Substitutions in a minibinder for a GntR family regulator

The target is a GntR family transcriptional regulator from Phycisphaerales, or possibly one domain of it.

Target sequence: MESNNAQRAYEHVFGKLVSGQYKPGTRLRYGPIGKEIGVSATPVREAIGRLASQGYVSLVPNLGAVVREPDRDEIVELYEIRTALECCAVQKAASNRTTQQLDYLVELLTQMRQFATLLRDDKLAVLSPEQMNHYLAVDESFHAYIMQLAGNKRLLKMVRDLRILARIFRDYERDRPRFKQVVSTYRYHAQLVNAIRKGSADKASQWMKQHIMTGLAEMLHSHDKRHAQSQWD

Starting minibinder: MSSEDEFWDILDYYEEELFQLYEESLDDGGGDSDVTKKEKKKAAKEMKKDVKKYIKKPKSKEDKKEFREQADLLLEIFGLKV

A model of the two together, with the target as the first chain:
């Protein structure tokens, strides 16, 4: 029972990080988090230490932790590594996939399209926080499955860790995708599925690179907008 | 040259036009005017015409089916039928 408390604390904090409930710069205090889930501060400290070793938070001596807030260079460096690894993975996926594996990608693609029609039908500017969590989960499943098809377990783990970090760096309160961005993501994913279906490794790589570069531009735009306000002091 | 690139270029062109019309309907208080509805239908017809021309070039039956489906799915996203 006590051996599970650190894992419970880890999953609680990690879930809030990736869902955007803890935005970059948020201070994480051991005591209040322990109260939220009914554990003492000790397993929370252990869980946050684990998250810090993964690079998701920065430890503040005697005060807890802070969700990492990347500078512009760190965002660019992260996406450079993502591009190299994810393009490699999708090339291997295009060479390795079966018909059944393709059908599952098409199912995920259908779910991504449904978020676009949801925004249109309800005339929403952005997805709600709950809808955003579902959207991100479908996107993660799509990319994780492509990484599995690559057949390299080390590559899969590295890409997943980089994608989680990119997700944590994002300020979802200010940066939820609009209709145009949801449709654009669906279109890139459709192009990827088509390239994988045809075994076109070079095309799959080209579409993945463009998709990642679009995500980088969006993240830099959001980052630059926030920091433009602070630089006019 | 890759005929796939031409297909995706066709979709990119009309996607941008449909986005502009979608955003105009939001700026007008969230309702479609009769003019905006006609412009959306015109764009949908022109996109299907261009896709049809593209498909007539030598392609496999499987490729033709997929390209038609992708064009139809894009129109569905914008609430359109042709």
């Amino acid at each position: 029972m006590e051996s599970n408390n650190a894992q419970r604390a880890y999953e609680h904090v990690f879930g809030k990080l990736v869902s955007g409930q803890y935005k970059p710069g948020t201070r994480l205090r051991y005591g209040p988090i322990g109260k939220e889930i009914g554990v003492s501060a000790t397993p929370v400290r252990e869980a946050i230490g684990r998250l810090a070793s993964q690079g998701y938070v920065s430890l503040v001596p005697n005060l807890g932790a802070v969700v990492r807030e990347p500078d512009r260079d760190e965002i660019v460096e992260l996406y450079e590594i993502r591009t190299a690894l994810e393009c490699c993975a999708v090339q291997k996926a295009a060479s390795n996939r079966t018909t059944q594996q393709l059908d599952y990608l098409v199912e995920l693609l259908t779910q991504m399209r449904q978020f676009a029609t949801l925004l249109r039908d309800d005339k929403l500017a952005v997805l709600s926080p709950e809808q955003m969590n579902h959207y991100l989960a479908v996107d993660e499943s799509f990319h994780a499955y492509i990484m599995q098809l690559a057949g390299n377990k080390r590559l899969l783990k590295m890409v997943r860790d980089l994608r989680i970090l990119a997700r944590i760096f994002r300020d979802y309160e200010r940066d939820r995708p609009r209709f145009k961005q949801v449709v654009s993501t669906y279109r890139y994913h459709a192009q990827l599925v088509n390239a994988i279906r045809k075994g076109s490794a070079d095309k799959a790589s080209q579409w993945m690179k463009q998709h990642i570069m679009t995500g980088l531009a969006e993240m830099l735009h959001s980052h630059d907008k926030r920091h433009a306000q602070s630089q006019w002091d | 040259m890759s005929s796939e690139d031409e297909f995706w270029d066709i979709l990119d062109y009309y996607e941008e036009e449909l986005f502009q019309l979608y955003e105009e309907s939001l700026d007008d208080g969230g309702g479609d005017s009769d003019v905006t509805k006609k412009e959306k239908k015109k764009a949908a017809k022109e996109m299907k015409k261009d896709v049809k021309k593209y498909i007539k070039k030598p392609k496999s039956k499987e490729d033709k089916k997929e390209f038609r489906e992708q064009a139809d799915l894009l129109l569905e996203i914008f609430g359109l039928k042709v």

Every structure and binding effect here is a computer prediction, not a measurement.

Do E15D and F67M in the starting binder tend to improve or spoil binding? They are predicted to spoil it badly, and the variant is discarded. E15, in the binder's first helix, lies against the target's R187 and forms a salt bridge with it, while F67, in the third helix, only grazes the target's K198. Aspartate keeps the charge but may lack the reach. With no reliable model of the new complex, either substitution could be responsible.

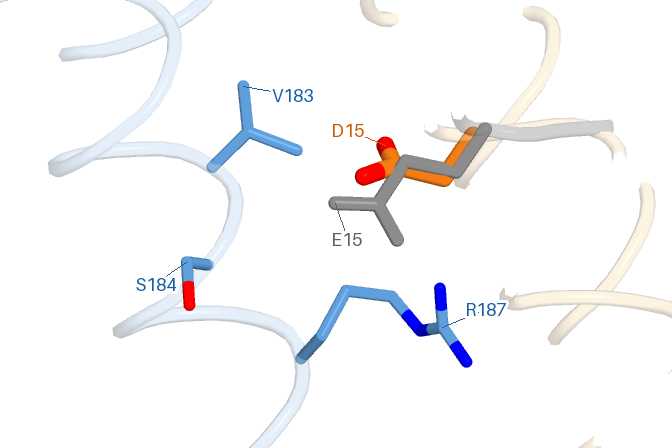
E15D near the target's V183, S184 and R187, with the variant overlaid on the earlier pose (old side chain gray, new one orange, target residues blue). These views use one predicted model apiece and draw its polar contacts as dashes; a bond that most other predictions lack is treated as absent in the text.

If the starting design acquires W8L and F19D, which way does binding move? Downward, most likely. In the first helix, W8 rests on the target's Q191, N194 and W207, but leucine reaches only W207. F19 covers the target's F179, K180 and V183, while aspartate keeps only K180. Both give up nonpolar surface, which plausibly explains the loss.

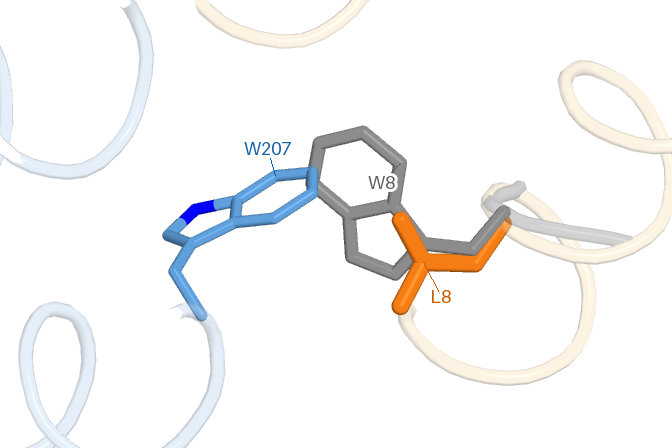
W8L beside the target's W207, with the old binder overlaid on the new pose.

What is the outcome of S2E, E62D and E76Y? A predicted reduction. Position 2, in a loop, goes from brushing the target's K203 to having no stable contact. In the third helix, shortening E62 forfeits its salt bridge to the target's R197, a possible cause. Y76 keeps the backbone hydrogen bond to the target's R120 and adds packing on R113, but that does not rescue the variant.

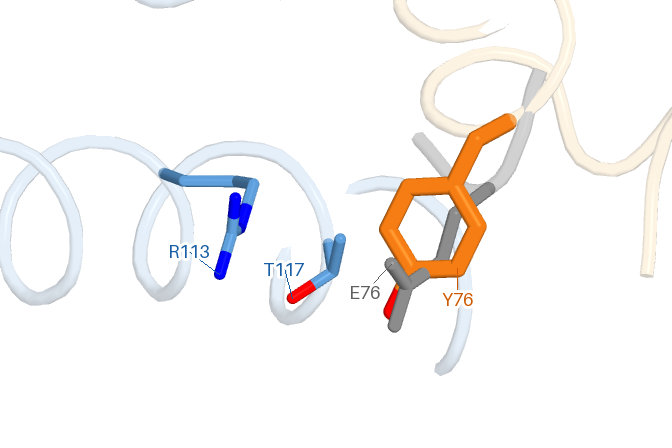
E76Y with the target's R113 and T117.

Do E4Q, F19Y and Y22H compromise recognition of the target? Yes, severely, in the prediction. All sit in the first helix. Neutral Q4 gives up E4's salt bridge to the target's K198 and hydrogen bond to N194. Y19 loses touch with the target's V183, and the smaller H22 keeps F179 but loses R120. These losses may add up.

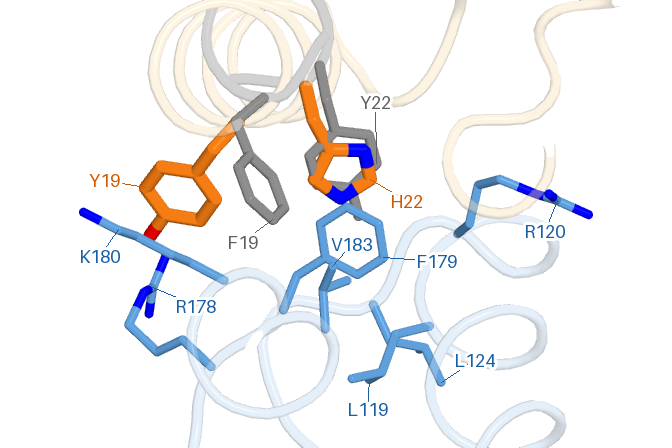
F19Y and Y22H among target residues including R120, F179, K180 and V183.

Would D12S and I77M help or hurt? They are predicted to help, and this becomes the best design so far. In the first helix, S12 gives up a salt bridge to the target's R187, while the binder's W8 gains contact with R187 and A190. In the third helix, M77 trades the target's F179 for A116 and V183, keeping R113, Y186 and the backbone hydrogen bond to R120. The binder's Q70 also gains a hydrogen bond to Y186. Better packing may outweigh the lost charge pair, though neither substitution can be credited alone.

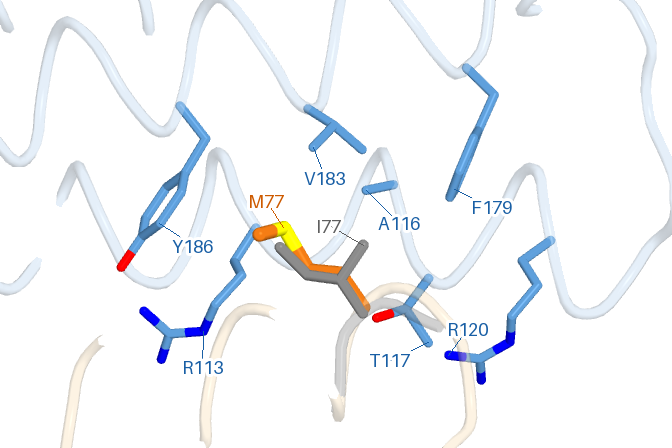
I77M surrounded by target residues including R113, A116, F179, V183 and Y186.

Suppose the best design so far takes on L74I and E76A: where does binding go? Most likely a long way down. In the third helix, position 74 moves from grazing the target's V183 to packing on R187, and A76 retains the backbone bond to R120. But the whole binder shifts, and its E4 and D5 lose their salt bridges to the target's K198 and K203. That displacement may matter more than the local contacts, although E4 picks up K203.

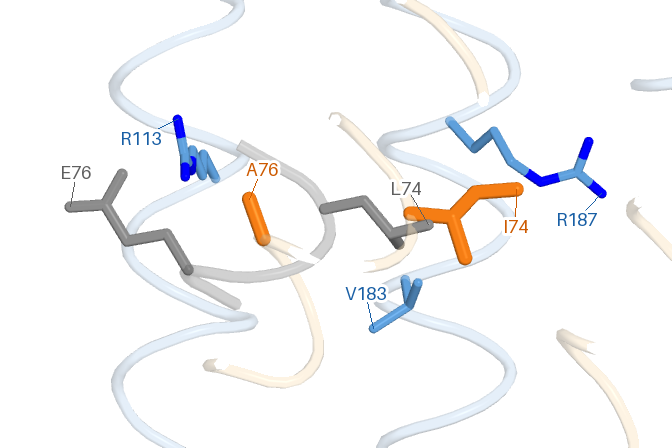
E76A and L74I with the target's R113, V183 and R187.

What does E15V do to binding? It is predicted to reduce it. Valine still touches the target's R187, but loses the salt bridge and the packing on V183. A new hydrogen bond from the binder's S12 to R187 does not make up for that. As a lone substitution, this suggests that glutamate's charge, length or both matter here.

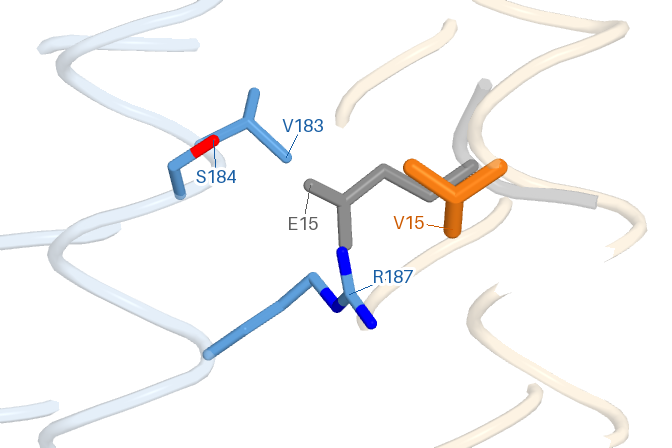
E15V facing the target's V183, S184 and R187.

Do S2K, D5N and Y22L impair recognition? Yes, the predicted damage is large, and no trustworthy pose emerges. S2K puts a positive charge near the target's K203, while D5N removes the acid that pairs with that lysine. Y22L takes away the ring lying on the target's R120 and F179. Any of these could contribute.

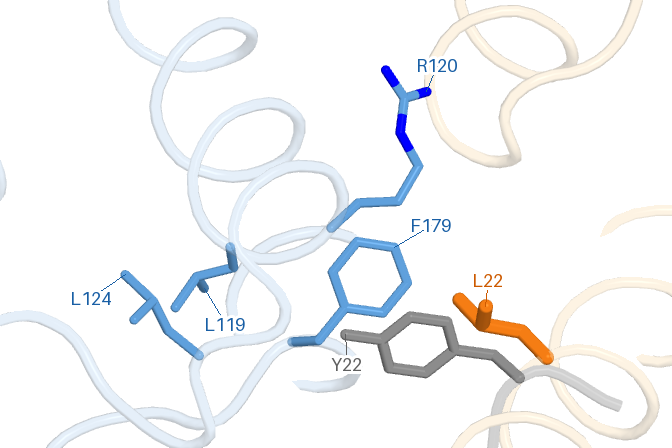
Y22L with the target's L119, R120, L124 and F179.

Do S12D, E15V and M77F tend to improve binding or spoil it? They are expected to spoil it greatly, and the binder cannot be placed with confidence. D12 merely restores the starting residue, and V15 is already unfavorable alone. A rigid phenylalanine may also fit poorly where methionine lies among the target's R113, A116, V183 and Y186.

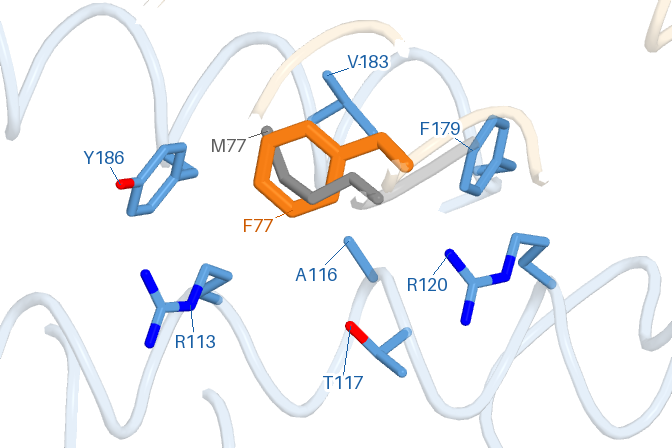
M77F amid target residues including R113, A116, V183 and Y186.

If F19P, D63Y and G79R are introduced, which direction does binding take? Sharply downward, most likely, with no dependable structure to inspect. Proline may disrupt the first helix where it meets the target's F179 and K180. D63Y removes a third-helix salt bridge to the target's K198, and G79R puts a positive charge in a loop near the target's R120.

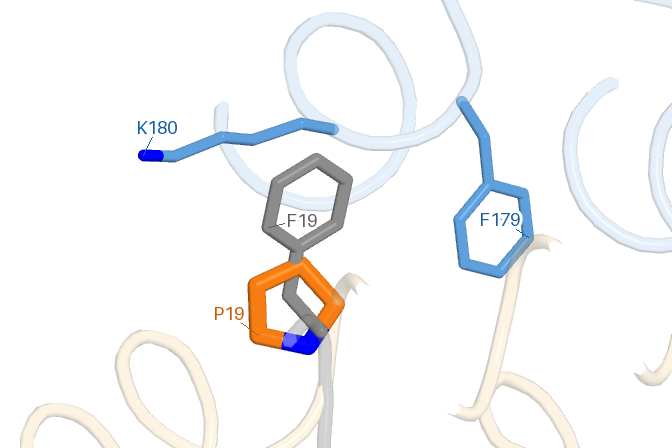
F19P near the target's F179 and K180, with the variant overlaid on the earlier pose.

What comes of L73W and M77F? A large predicted reduction, again without a credible pose. L73 and M77 lie a turn apart in the third helix and both touch the target's R113, so bulky rings could crowd that patch. F77 has now appeared in two such variants, though never alone.

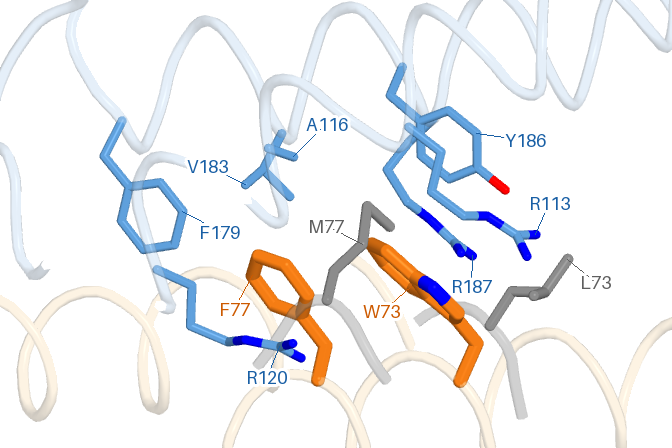
M77F and L73W with target residues including R113, A116, V183 and Y186.

Does E66F compromise recognition? No, predicted recognition improves, making this the best design so far. In the third helix, E66 lost its salt bridge to the target's R197 when D12S and I77M came in, and now only skims N194 and R197. Phenylalanine packs against both. Arginine has a hydrocarbon stem as well as a charge, and a ring lying on it seems more useful than an acid that fails to pair.

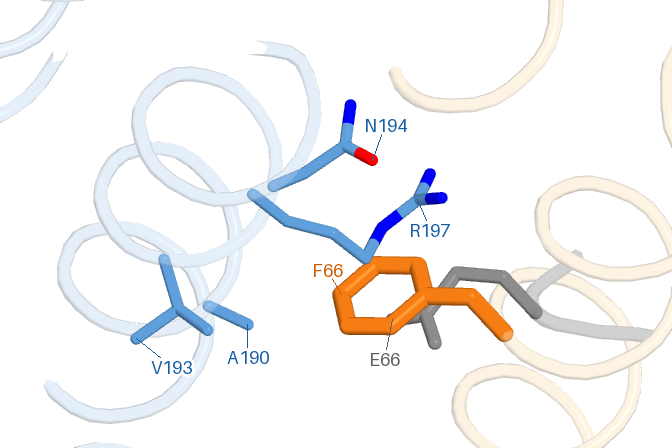
E66F beside the target's A190, V193, N194 and R197.

Are W8N, K65A and L73I likely to help binding or harm it? The prediction is that they harm it. N8 hydrogen-bonds to the target's R187 and still touches W207, but loses tryptophan's packing on R187, A190 and Q191. In the third helix, position 65 has no lasting contact either way, and I73 adds the target's Y186 to R113. Losing the large ring is the likeliest cause.

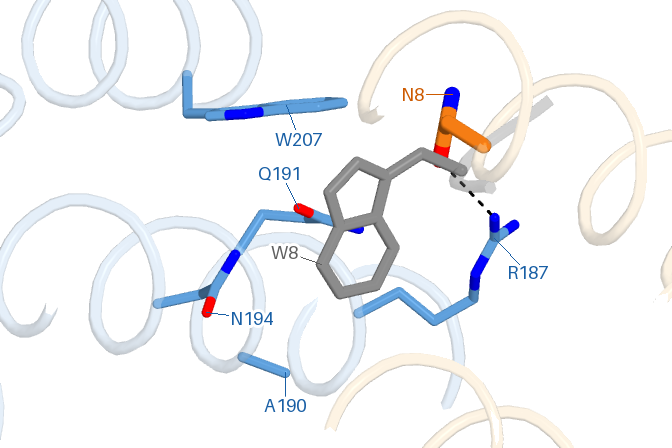
W8N with the target's R187, A190, Q191, N194 and W207.

Were the best design so far to gain Q70Y, where would binding go? Probably nowhere, so Q70 stays. Tyrosine exchanges glutamine's hydrogen bond to the target's Y186 for packing on Y186, R187 and A190. The trade appears roughly even.

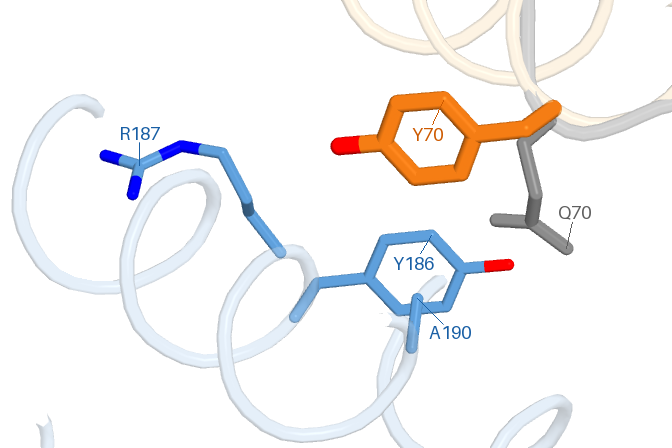
Q70Y against the target's Y186, R187 and A190.

What is the effect of L11V, F19L and L73I? A predicted improvement, and all three enter the best design so far. Position 11, in the first helix, hardly touches the target's R187 before or after. L19 keeps the target's F179 and K180 but releases V183, which the binder's F78 now contacts. I73 adds the target's Y186, and the binder's E76 gains a salt bridge to R113. Other contacts are lost, including the binder's E16 pairing with the target's K180, so the source of the gain is unclear.

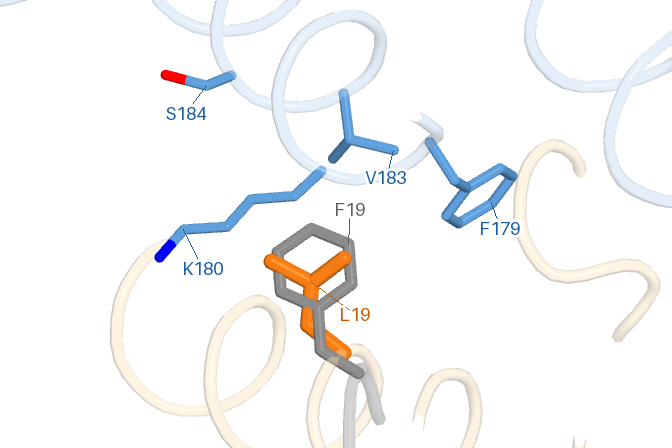
F19L with the target's F179, K180, V183 and S184.

Do E15K and F66Y weaken recognition? Yes, greatly, according to a prediction that yields no convincing pose. K15 replaces the salt bridge to the target's R187 with likely repulsion, consistent with the other setbacks at this position. Y66 adds a hydroxyl to the ring resting on the target's V193, N194 and R197, but its share of the effect is unknown.

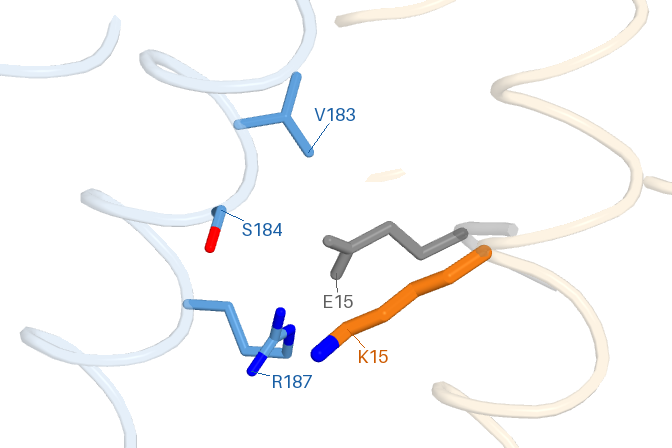
E15K near the target's V183, S184 and R187, with the variant overlaid on the earlier pose.

Do Q70Y and M77I tend to improve or spoil binding? They seem to do neither in the model, and are not kept. Y70 again trades a hydrogen bond for packing. I77 retains the target's A116, Y186 and R120 and regains F179, while the binder's E76 loses its salt bridge to R113. Methionine therefore does not look essential at 77.

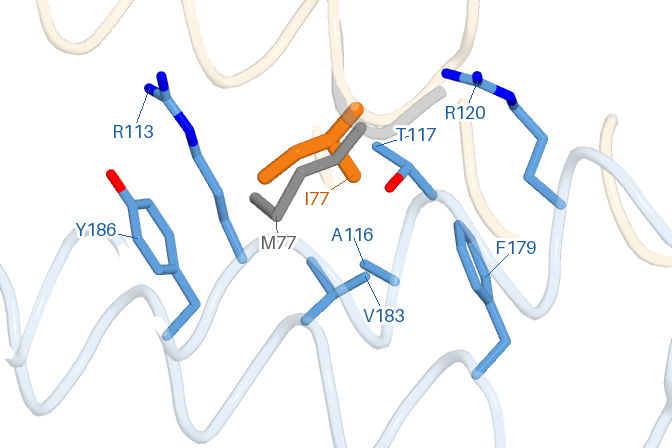
M77I among target residues including A116, R120, F179 and Y186.

With W8T, D63Y and I73E, which way would binding move? Far downward, most likely. T8 has no stable contact where tryptophan covered the target's R187, A190, Q191 and W207. Y63 loses the salt bridges to the target's R197 and K198. E73 gains a salt bridge to the target's R113 and a hydrogen bond to Y186, apparently too little to compensate.

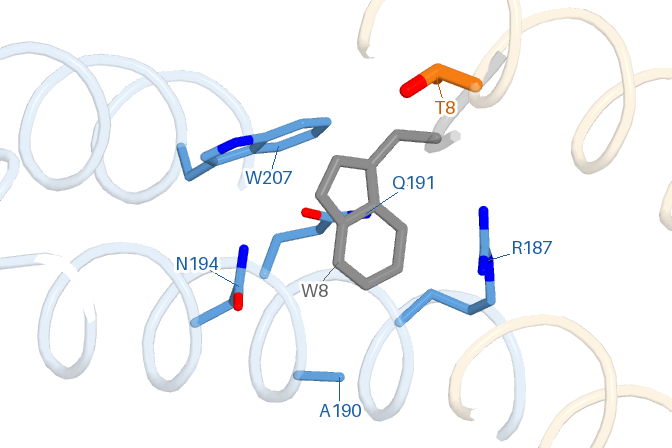
W8T with the target's R187, A190, Q191, N194 and W207.

The best design overall carries L11V, D12S, F19L, E66F, L73I and I77M. It is predicted to bind far better than the start, with a confidently modelled interface.

Final minibinder: MSSEDEFWDIVSYYEEELLQLYEESLDDGGGDSDVTKKEKKKAAKEMKKDVKKYIKKPKSKEDKKFFREQADILLEMFGLKV

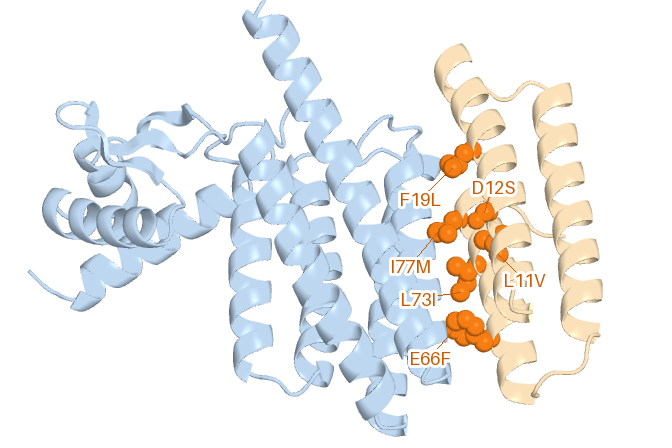
The whole final complex, with the target pale blue, the binder pale orange and side chains that differ from the start as orange spheres.

For this target, the predictions favor a binder whose first and third helices combine nonpolar packing with well-placed acids. The clearest evidence, from single substitutions, supports E15 against the target's R187 and V183, and F66 against its V193, N194 and R197. Variants with combined substitutions also point to keeping W8 over the target's R187, A190, Q191 and W207, and Y22 by its R120 and F179. They likewise support acids at binder positions 4, 5 and 63, facing the target's R197, K198 and K203.

Medium-sized nonpolar side chains suit the other packing sites: leucine at 19 by the target's F179 and K180, isoleucine at 73 by its R113 and Y186, and methionine or isoleucine at 77 by its A116 and Y186. Position 70 accepts glutamine or tyrosine, and the salt bridge at 12 appears dispensable. The predictions argue against shortening E15 or reversing its charge, shrinking W8, putting aspartate or proline at 19, and placing bulky rings at 73 and 77, though most of these were tried only alongside other substitutions.